# Shaping a minibinder against ADP-ribosyl-(dinitrogen reductase) hydrolase

The starting design is an 82-residue, three-helix minibinder that lays its third helix across the target, ADP-ribosyl-(dinitrogen reductase) hydrolase from Pseudomonadota.

Target sequence, possibly a single domain: MGIIISKQILEKLTDRHGVSEKEVHEAFDNRTGKLLFDLREQHATDPRTQWFIALTNHRRLLKVCFVPREGNVHIRTAYIASDEELRIYRAHGKPSDF

Starting design: MSREELKRELAEKFLRDSEAAREAILARAGKVSPAKRARIRREARKLAADIMRDLLEGDEEPGEAYNVEMEEFEAHVYRLLR

Modelled complex:
């Protein structure tokens, strides 16, 4: 199982969100909470987008959204979680280190 | 409907929905100065324009792209309120 980040997505992460590919890998390695499904019903996909929040190695709280496909994880976005997203994730994802 | 037509429809829908979401967030925010509201609207419009371009030009599944970009947009507005 691999993490797949297309060139277009990686450019978005670095230019728009200031997130490196390394930080995405760190978030997966450091995850302590559950994977949650995307809550938006309006354009539901199959498979559904999944997300989590985890600390990077430099303790940034990164939200990562991905779609599992053919045994791999395809990154859709990653960015510093908002306070609201963090509140939701603490309640439902139940991380152990924040 | 063709893929290009769906992308156009969802990009136009995103523009309307993101504006509505921004205003709902601002309305719920309580006391925010007029200058801060103006700054938030200006910055949110810049992001929405970038997202619009991504939705029209991207290779992602259009509905998936719409969902992800709406989440990114709303998170950004919340961060601007801080």
């Amino acid at each position: 199982m691999g993490i797949i980040i297309s060139k277009q997505i990686l450019e978005k992460l670095t230019d728009r969100h200031g997130v490196s590919e390394k930080e995405v890998h760190e978030a997966f390695d450091n995850r302590t909470g559950k994977l949650l499904f995307d809550l938006r019903e309006q354009h539901a996909t199959d498979p559904r987008t999944q997300w989590f929040i985890a600390l990077t190695n430099h303790r940034r709280l990164l939200k990562v959204c991905f779609v599992p496909r053919e045994g791999n994880v395809h990154i859709r976005t990653a960015y510093i979680a908002s306070d609201e997203e963090l509140r939701i994730y603490r309640a439902h994802g139940k991380p152990s280190d924040f | 409907m063709s893929r290009e037509e769906l992308k156009r429809e969802l990009a136009e829908k995103f523009l309307r929905d993101s504006e509505a979401a921004r205003e709902a967030i601002l309305a719920r925010a309580g006391k925010v100065s007029p200058a801060k509201r103006a700054r938030i609207r200006r910055e949110a419009r810049k992001l929405a324009a970038d997202i619009m371009r991504d939705l029209l030009e991207g290779d992602e599944e259009p509905g998936e792209a719409y969902n992800v970009e709406m989440e990114e947009f709303e998170a950004h507005v919340y961060r601007l309120l801080r």

On binder helix 3, E69 and E72 form salt bridges with target K12 and R16, V68 rests against target R76 and T77, and A75 meets target Y79. Binder helix 1 leans on target H43, while helix 2 reaches target R16.

Every structure and effect on binding here comes from computer prediction rather than measurement. Each trial is compared with the baseline, the best design so far. Residues belong to the binder unless marked as the target's.

## Trial 1: Y66I+E71Q

Problem: What happens when Y66I+E71Q takes a ring and a charge from helix 3?

Solution: The design ranks lower, and the baseline stands. I66 loses the tyrosine's contact with target H43, as does K13. Q71 hydrogen-bonds to target D38 and K63, relieving a like-charge pairing with the first but giving up a salt bridge to the second. The losses may outweigh that relief.

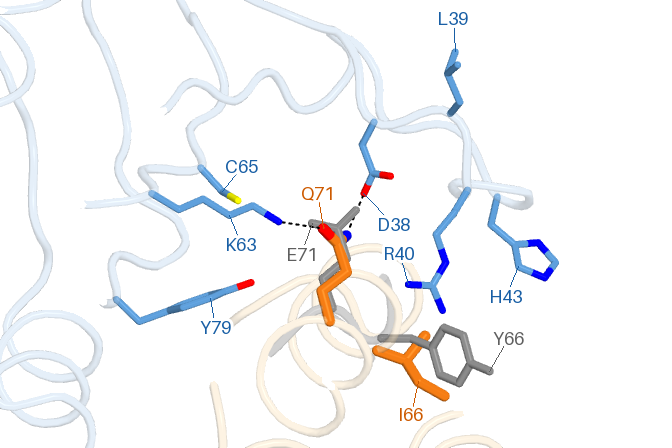
Y66I+E71Q near target D38, H43 and K63, with old side chains gray, new ones orange and target residues blue. Here and below, any dashes link polar atoms that lie close in one sampled model; the text follows the consensus of the predictions, so the two can differ.

## Trial 2: E71G+R79N

Problem: How does E71G+R79N, removing two long charged side chains from helix 3, fare?

Solution: The predicted effect is positive, and both replacements enter the baseline. G71 gives up the salt bridge to target K63, but its backbone hydrogen-bonds to target Y79. N79 loses the arginine's hydrogen bond to the backbone of target I80. Glycine plausibly allows a closer fit without repelling target D38, though neither replacement is tested alone.

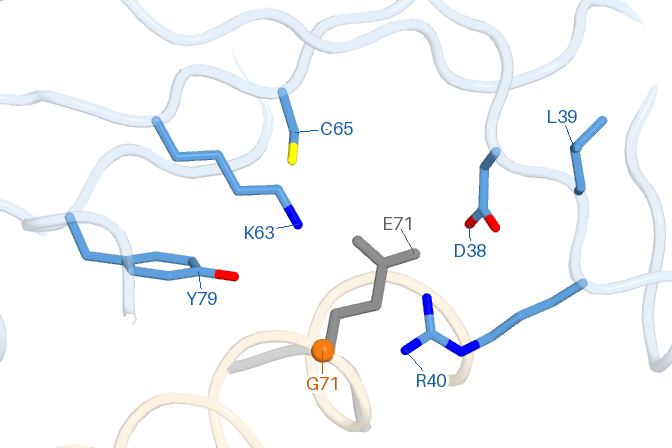
E71G among target D38, R40, K63 and Y79.

## Trial 3: A75L+R82Y

Problem: What does A75L+R82Y do near the binder's C-terminus?

Solution: It ranks far lower and is dropped. No reliable bound arrangement emerges. In the baseline, A75 sits against target Y79 while R82 has no stable partner, so crowding by leucine is one possible cause.

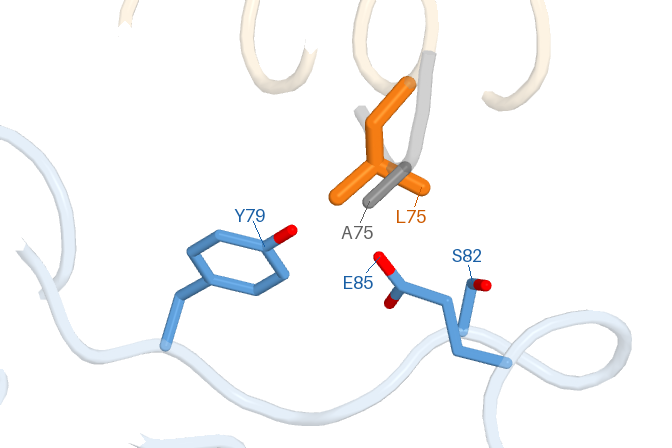
A75L beside target Y79, S82 and E85.

## Trial 4: H76F+Y78Q

Problem: H76F+Y78Q makes one helix 3 position more hydrophobic and another more polar. What follows?

Solution: The pair is predicted to boost binding and is carried forward. Where Y78 lay against target E84, Q78 touches and hydrogen-bonds to target S82. N79 and R82 gain hydrogen bonds to the backbone of target I80 and A81, respectively, although K13 loses one to target Q42. Glutamine may suit this polar stretch, but F76, with no lasting target contact, could contribute indirectly.

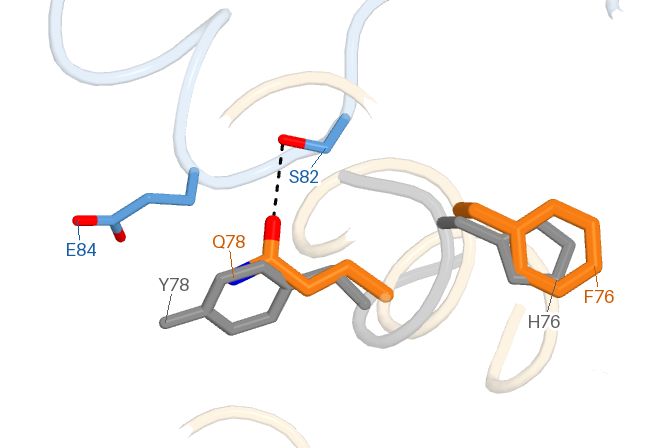
H76F+Y78Q with target S82 and E84.

## Trial 5: E61A+R82Y

Problem: What comes of neutralizing two loop residues with E61A+R82Y?

Solution: The variant underperforms badly in silico and is set aside. E61 only grazed target T45, but R82 held a salt bridge to target D83 and a hydrogen bond to the backbone of target A81. Tyrosine keeps neither, which seems the likelier source of the drop.

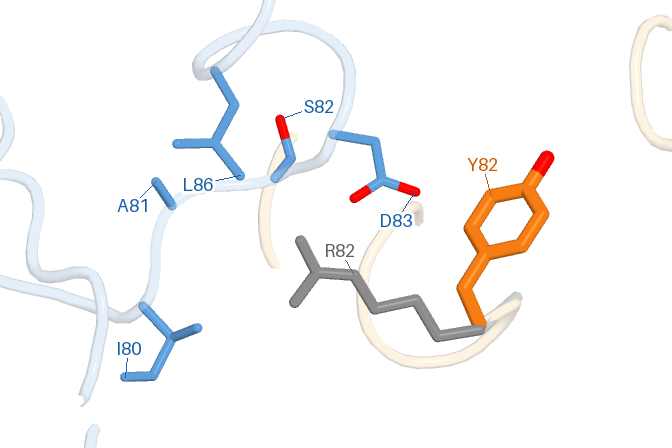
R82Y near target A81, S82 and D83.

## Trial 6: E64L+V77I

Problem: Does E64L+V77I, adding hydrocarbon toward both ends of helix 3, help or hurt?

Solution: It is predicted to be beneficial and becomes the baseline. L64 gives up a salt bridge to target R76, yet still lies against target T45 and R76 and adds target V67. Elsewhere, K13 regains its bond to target Q42 and N67 meets target E41. Nonpolar packing may repay the lost charge pair, though I77, which makes no steady contact, may also matter.

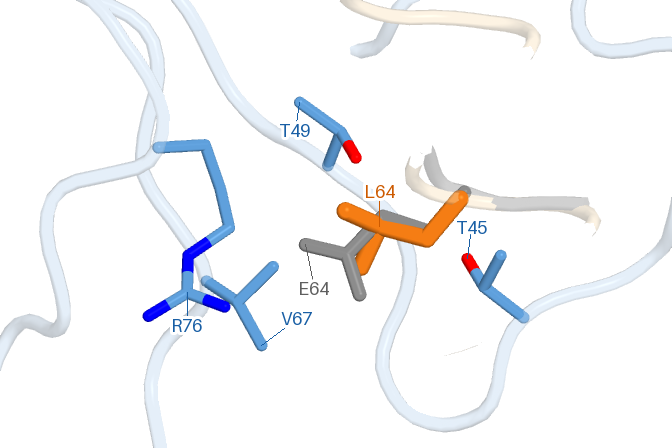
E64L among target T45, T49, V67 and R76.

## Trial 7: K13Q+N79M

Problem: Where does K13Q+N79M, spanning helices 1 and 3, rank?

Solution: It ranks far lower, so neither replacement stays. Q13 loses the hydrogen bond to target Q42, and M79 loses the one to the backbone of target I80. Methionine has no side-chain donor to offer, and both losses probably count.

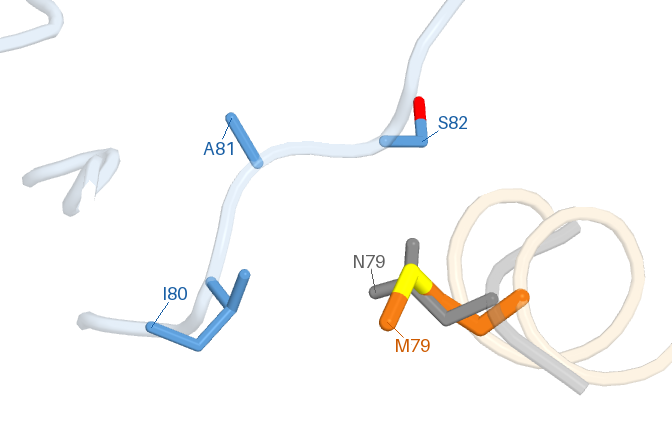
N79M alongside target I80, A81 and S82.

## Trial 8: V68Q+G71Y

Problem: What if V68Q+G71Y enlarges two residues in the middle of helix 3?

Solution: The predicted effect is strongly negative, and the baseline holds. Y71 reaches target D38 and R40, but the backbone bond to target Y79 disappears. Q68 loses target T77, and E72 stops packing against target K12. The added bulk may keep the helix from seating closely.

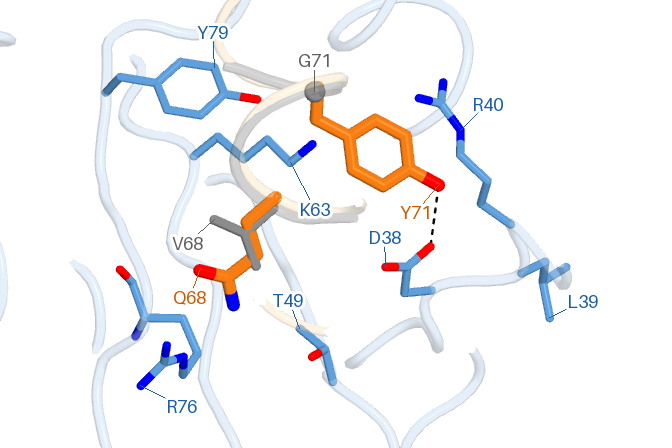
V68Q+G71Y with target D38, R40, R76 and Y79.

## Trial 9: E69D+E74V

Problem: E69D+E74V shortens one helix 3 acid and removes another. What is the result?

Solution: The pair is predicted to diminish binding sharply and is discarded. D69 pairs with target R76 instead of target K12 and R16, and V74 cannot keep the salt bridge to target R40. The binder shifts, and D54 loses its bridge to target R16. The glutamates may help fix the helix's position.

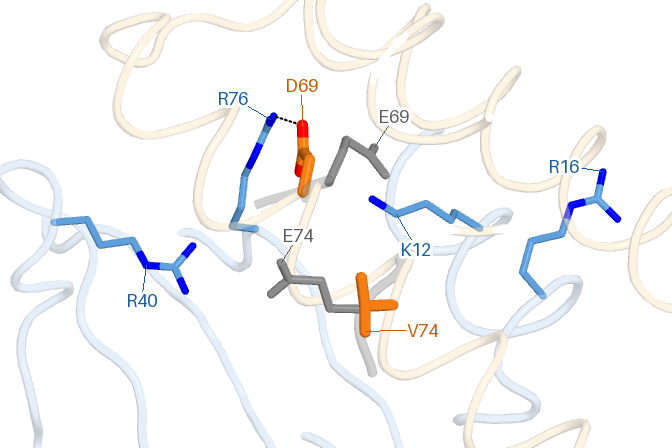
E69D+E74V with target K12, R16, R40 and R76.

## Trial 10: L64W+N67K

Problem: How does the start of helix 3 respond to L64W+N67K?

Solution: The design ranks far lower and is not kept. It cannot be placed with confidence, so its contacts are unknown. Tryptophan may overfill the leucine's site by target V67, while lysine may fail to reproduce the hydrogen bonds from N67 to the backbone of target Q42 and H43.

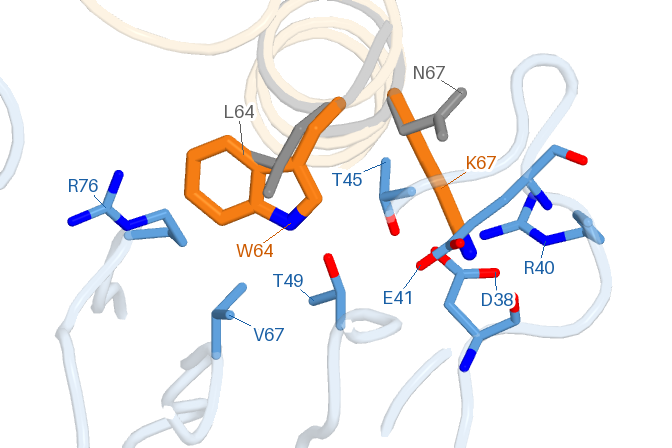
L64W+N67K laid onto the baseline pose, near target R40, E41, V67 and R76.

## Trial 11: G63R+E72Y

Problem: What should we expect from G63R+E72Y, at the start and middle of helix 3?

Solution: It is predicted to be highly deleterious and is rejected. No dependable pose is found. In the baseline, G63 merely brushes target H43 and T45, whereas E72 bridges to target K12 and R16 and hydrogen-bonds to target H17 and T77. A neutral ring is unlikely to sustain that network.

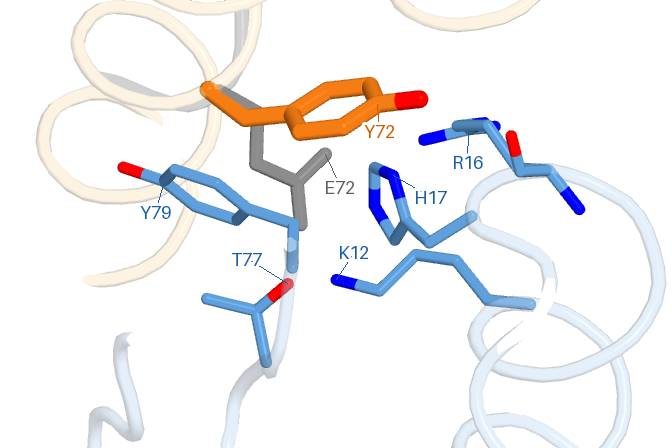
E72Y overlaid on the baseline pose, with target K12, R16, H17 and T77.

## Trial 12: G71E+Q78Y

Problem: What happens when G71E+Q78Y restores two starting residues?

Solution: The variant greatly underperforms in silico, so G71 and Q78 stay. Its placement is uncertain. Glutamate may renew repulsion with target D38, and tyrosine may forfeit the hydrogen bonds that Q78 now makes to target S82 and E84.

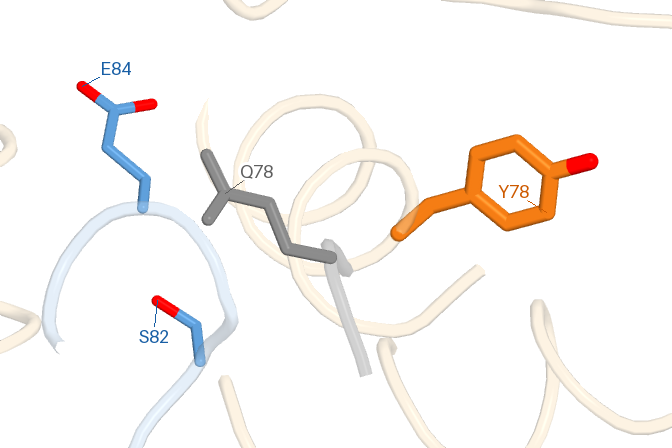
Q78Y superimposed on the baseline pose, beside target S82 and E84.

## Trial 13: D54E+A75S

Problem: D54E+A75S adds a methylene on helix 2 and a hydroxyl on helix 3. Does it matter?

Solution: The predicted effect is large and negative, and the pair is dropped. E54 keeps the salt bridge to target R16, while S75 stays against target Y79 and gains a hydrogen bond to target E85. Only the packing of Q78 against target S82 is lost, so the contacts do not explain a fall this large.

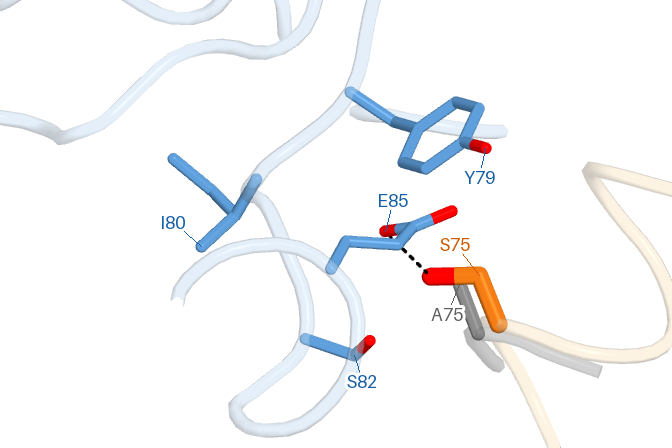
A75S near target Y79, S82 and E85.

## Trial 14: L6Y+G71A

Problem: How does L6Y+G71A, with a ring on helix 1 and a methyl on helix 3, compare?

Solution: It ranks far lower, leaving the baseline unchanged. Y6 skims target H43, where leucine had no stable contact, and A71 retains the backbone bond to target Y79. The contacts offer no clear cause; even a methyl may crowd position 71, or Y6 may disturb the binder's fold.

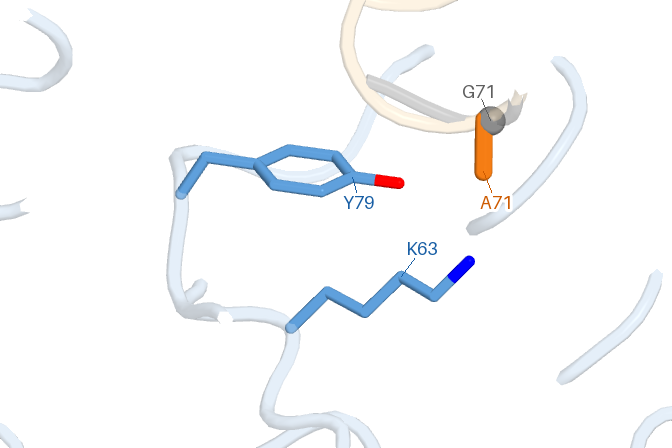
G71A with target K63 and Y79.

## Trial 15: E61D+N79R

Problem: What follows when E61D+N79R shortens a loop acid and returns arginine to helix 3?

Solution: This is predicted to diminish binding greatly and is not adopted. D61 still just grazes target T45, and R79 keeps the asparagine's contacts with target I80 and S82. However, R82 loses its bond to the backbone of target A81. The longer side chain may unsettle its neighbor, though that is a partial explanation at best.

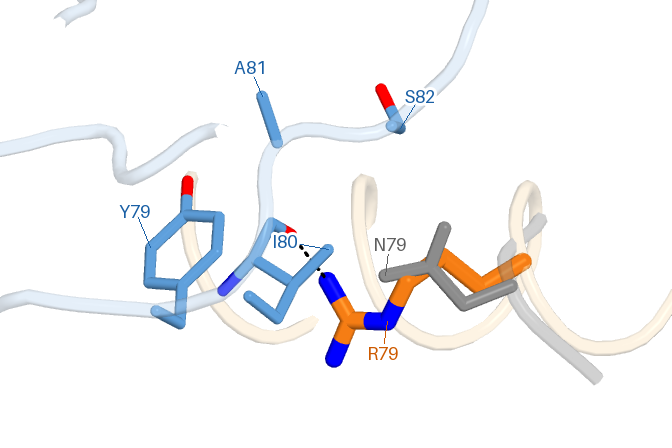
N79R alongside target Y79, I80, A81 and S82.

## Trial 16: L64N+E72T

Problem: What do the small polar side chains of L64N+E72T do for helix 3?

Solution: They are predicted to be severely deleterious and are left behind. No trustworthy complex results. Asparagine probably suits target V67 less well than leucine does, and threonine lacks the reach and charge with which E72 engages target K12 and R16.

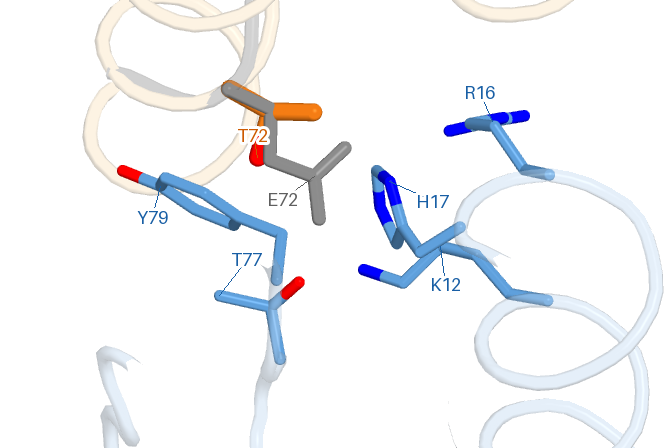
E72T placed on the baseline pose, among target K12, R16, H17 and T77.

## Trial 17: D50Q+R82H

Problem: How does D50Q+R82H, on helix 2 and at the C-terminus, turn out?

Solution: It underperforms by a wide margin in silico, and the baseline remains. Position 50 hardly touches target R16 either way. H82 loses the arginine's links to target A81 and D83, while Q78 stops packing against target S82 and N79 loses its bond to target I80. This suggests that the whole end of the binder loosens.

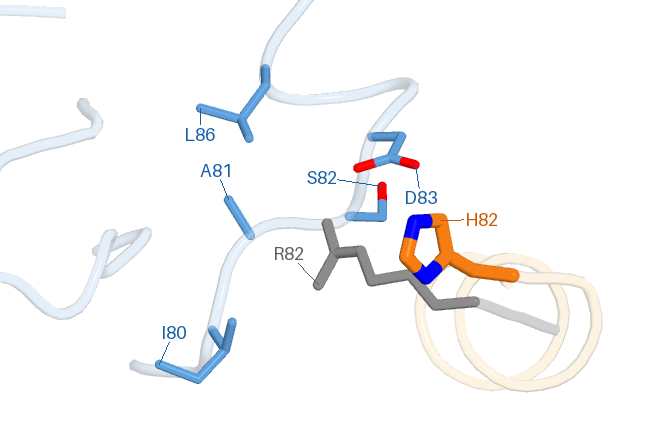
R82H near target I80, A81, S82 and D83.

## The design with E64L+E71G+H76F+V77I+Y78Q+R79N

The overall best is the design from trial 6, which also carries the replacements from trials 2 and 4. It ranks far higher than the start, and its interface is predicted with confidence.

Final sequence: MSREELKRELAEKFLRDSEAAREAILARAGKVSPAKRARIRREARKLAADIMRDLLEGDEEPGLAYNVEMGEFEAFIQNLLR

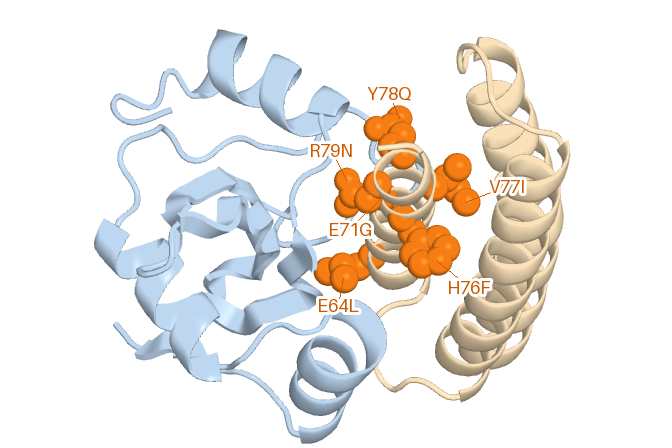
The final complex, with the target pale blue, the binder pale orange and side chains that differ from the start as orange spheres.

## What this target wants

The predictions favor an interface carried by helix 3, although paired replacements make each positional preference an inference. At its center, they favor glutamates at 69 and 72 facing target K12 and R16, and another at 74 for target R40. D54 adds a salt bridge to target R16, and K13 a hydrogen bond to target Q42.

For packing, they favor moderate hydrophobic side chains, with L64 by target V67 and V68 by target T77, and very small residues, G71 and A75, beside target Y79. Along the target's loops and the adjoining backbone, they favor hydrogen-bonding groups: N67 for target Q42 and H43, Q78 for target S82, and N79 for target I80. Arginine at 82 supplies both a donor for target A81 and a charge for target D83.

The predictions argue against enlarging positions 71 or 75, shortening or neutralizing the central glutamates, putting tryptophan or asparagine at 64, and exchanging R82 for a ring. An added hydrogen bond is not enough by itself, since Q71, Y71 and S75 each make new ones in designs that rank lower.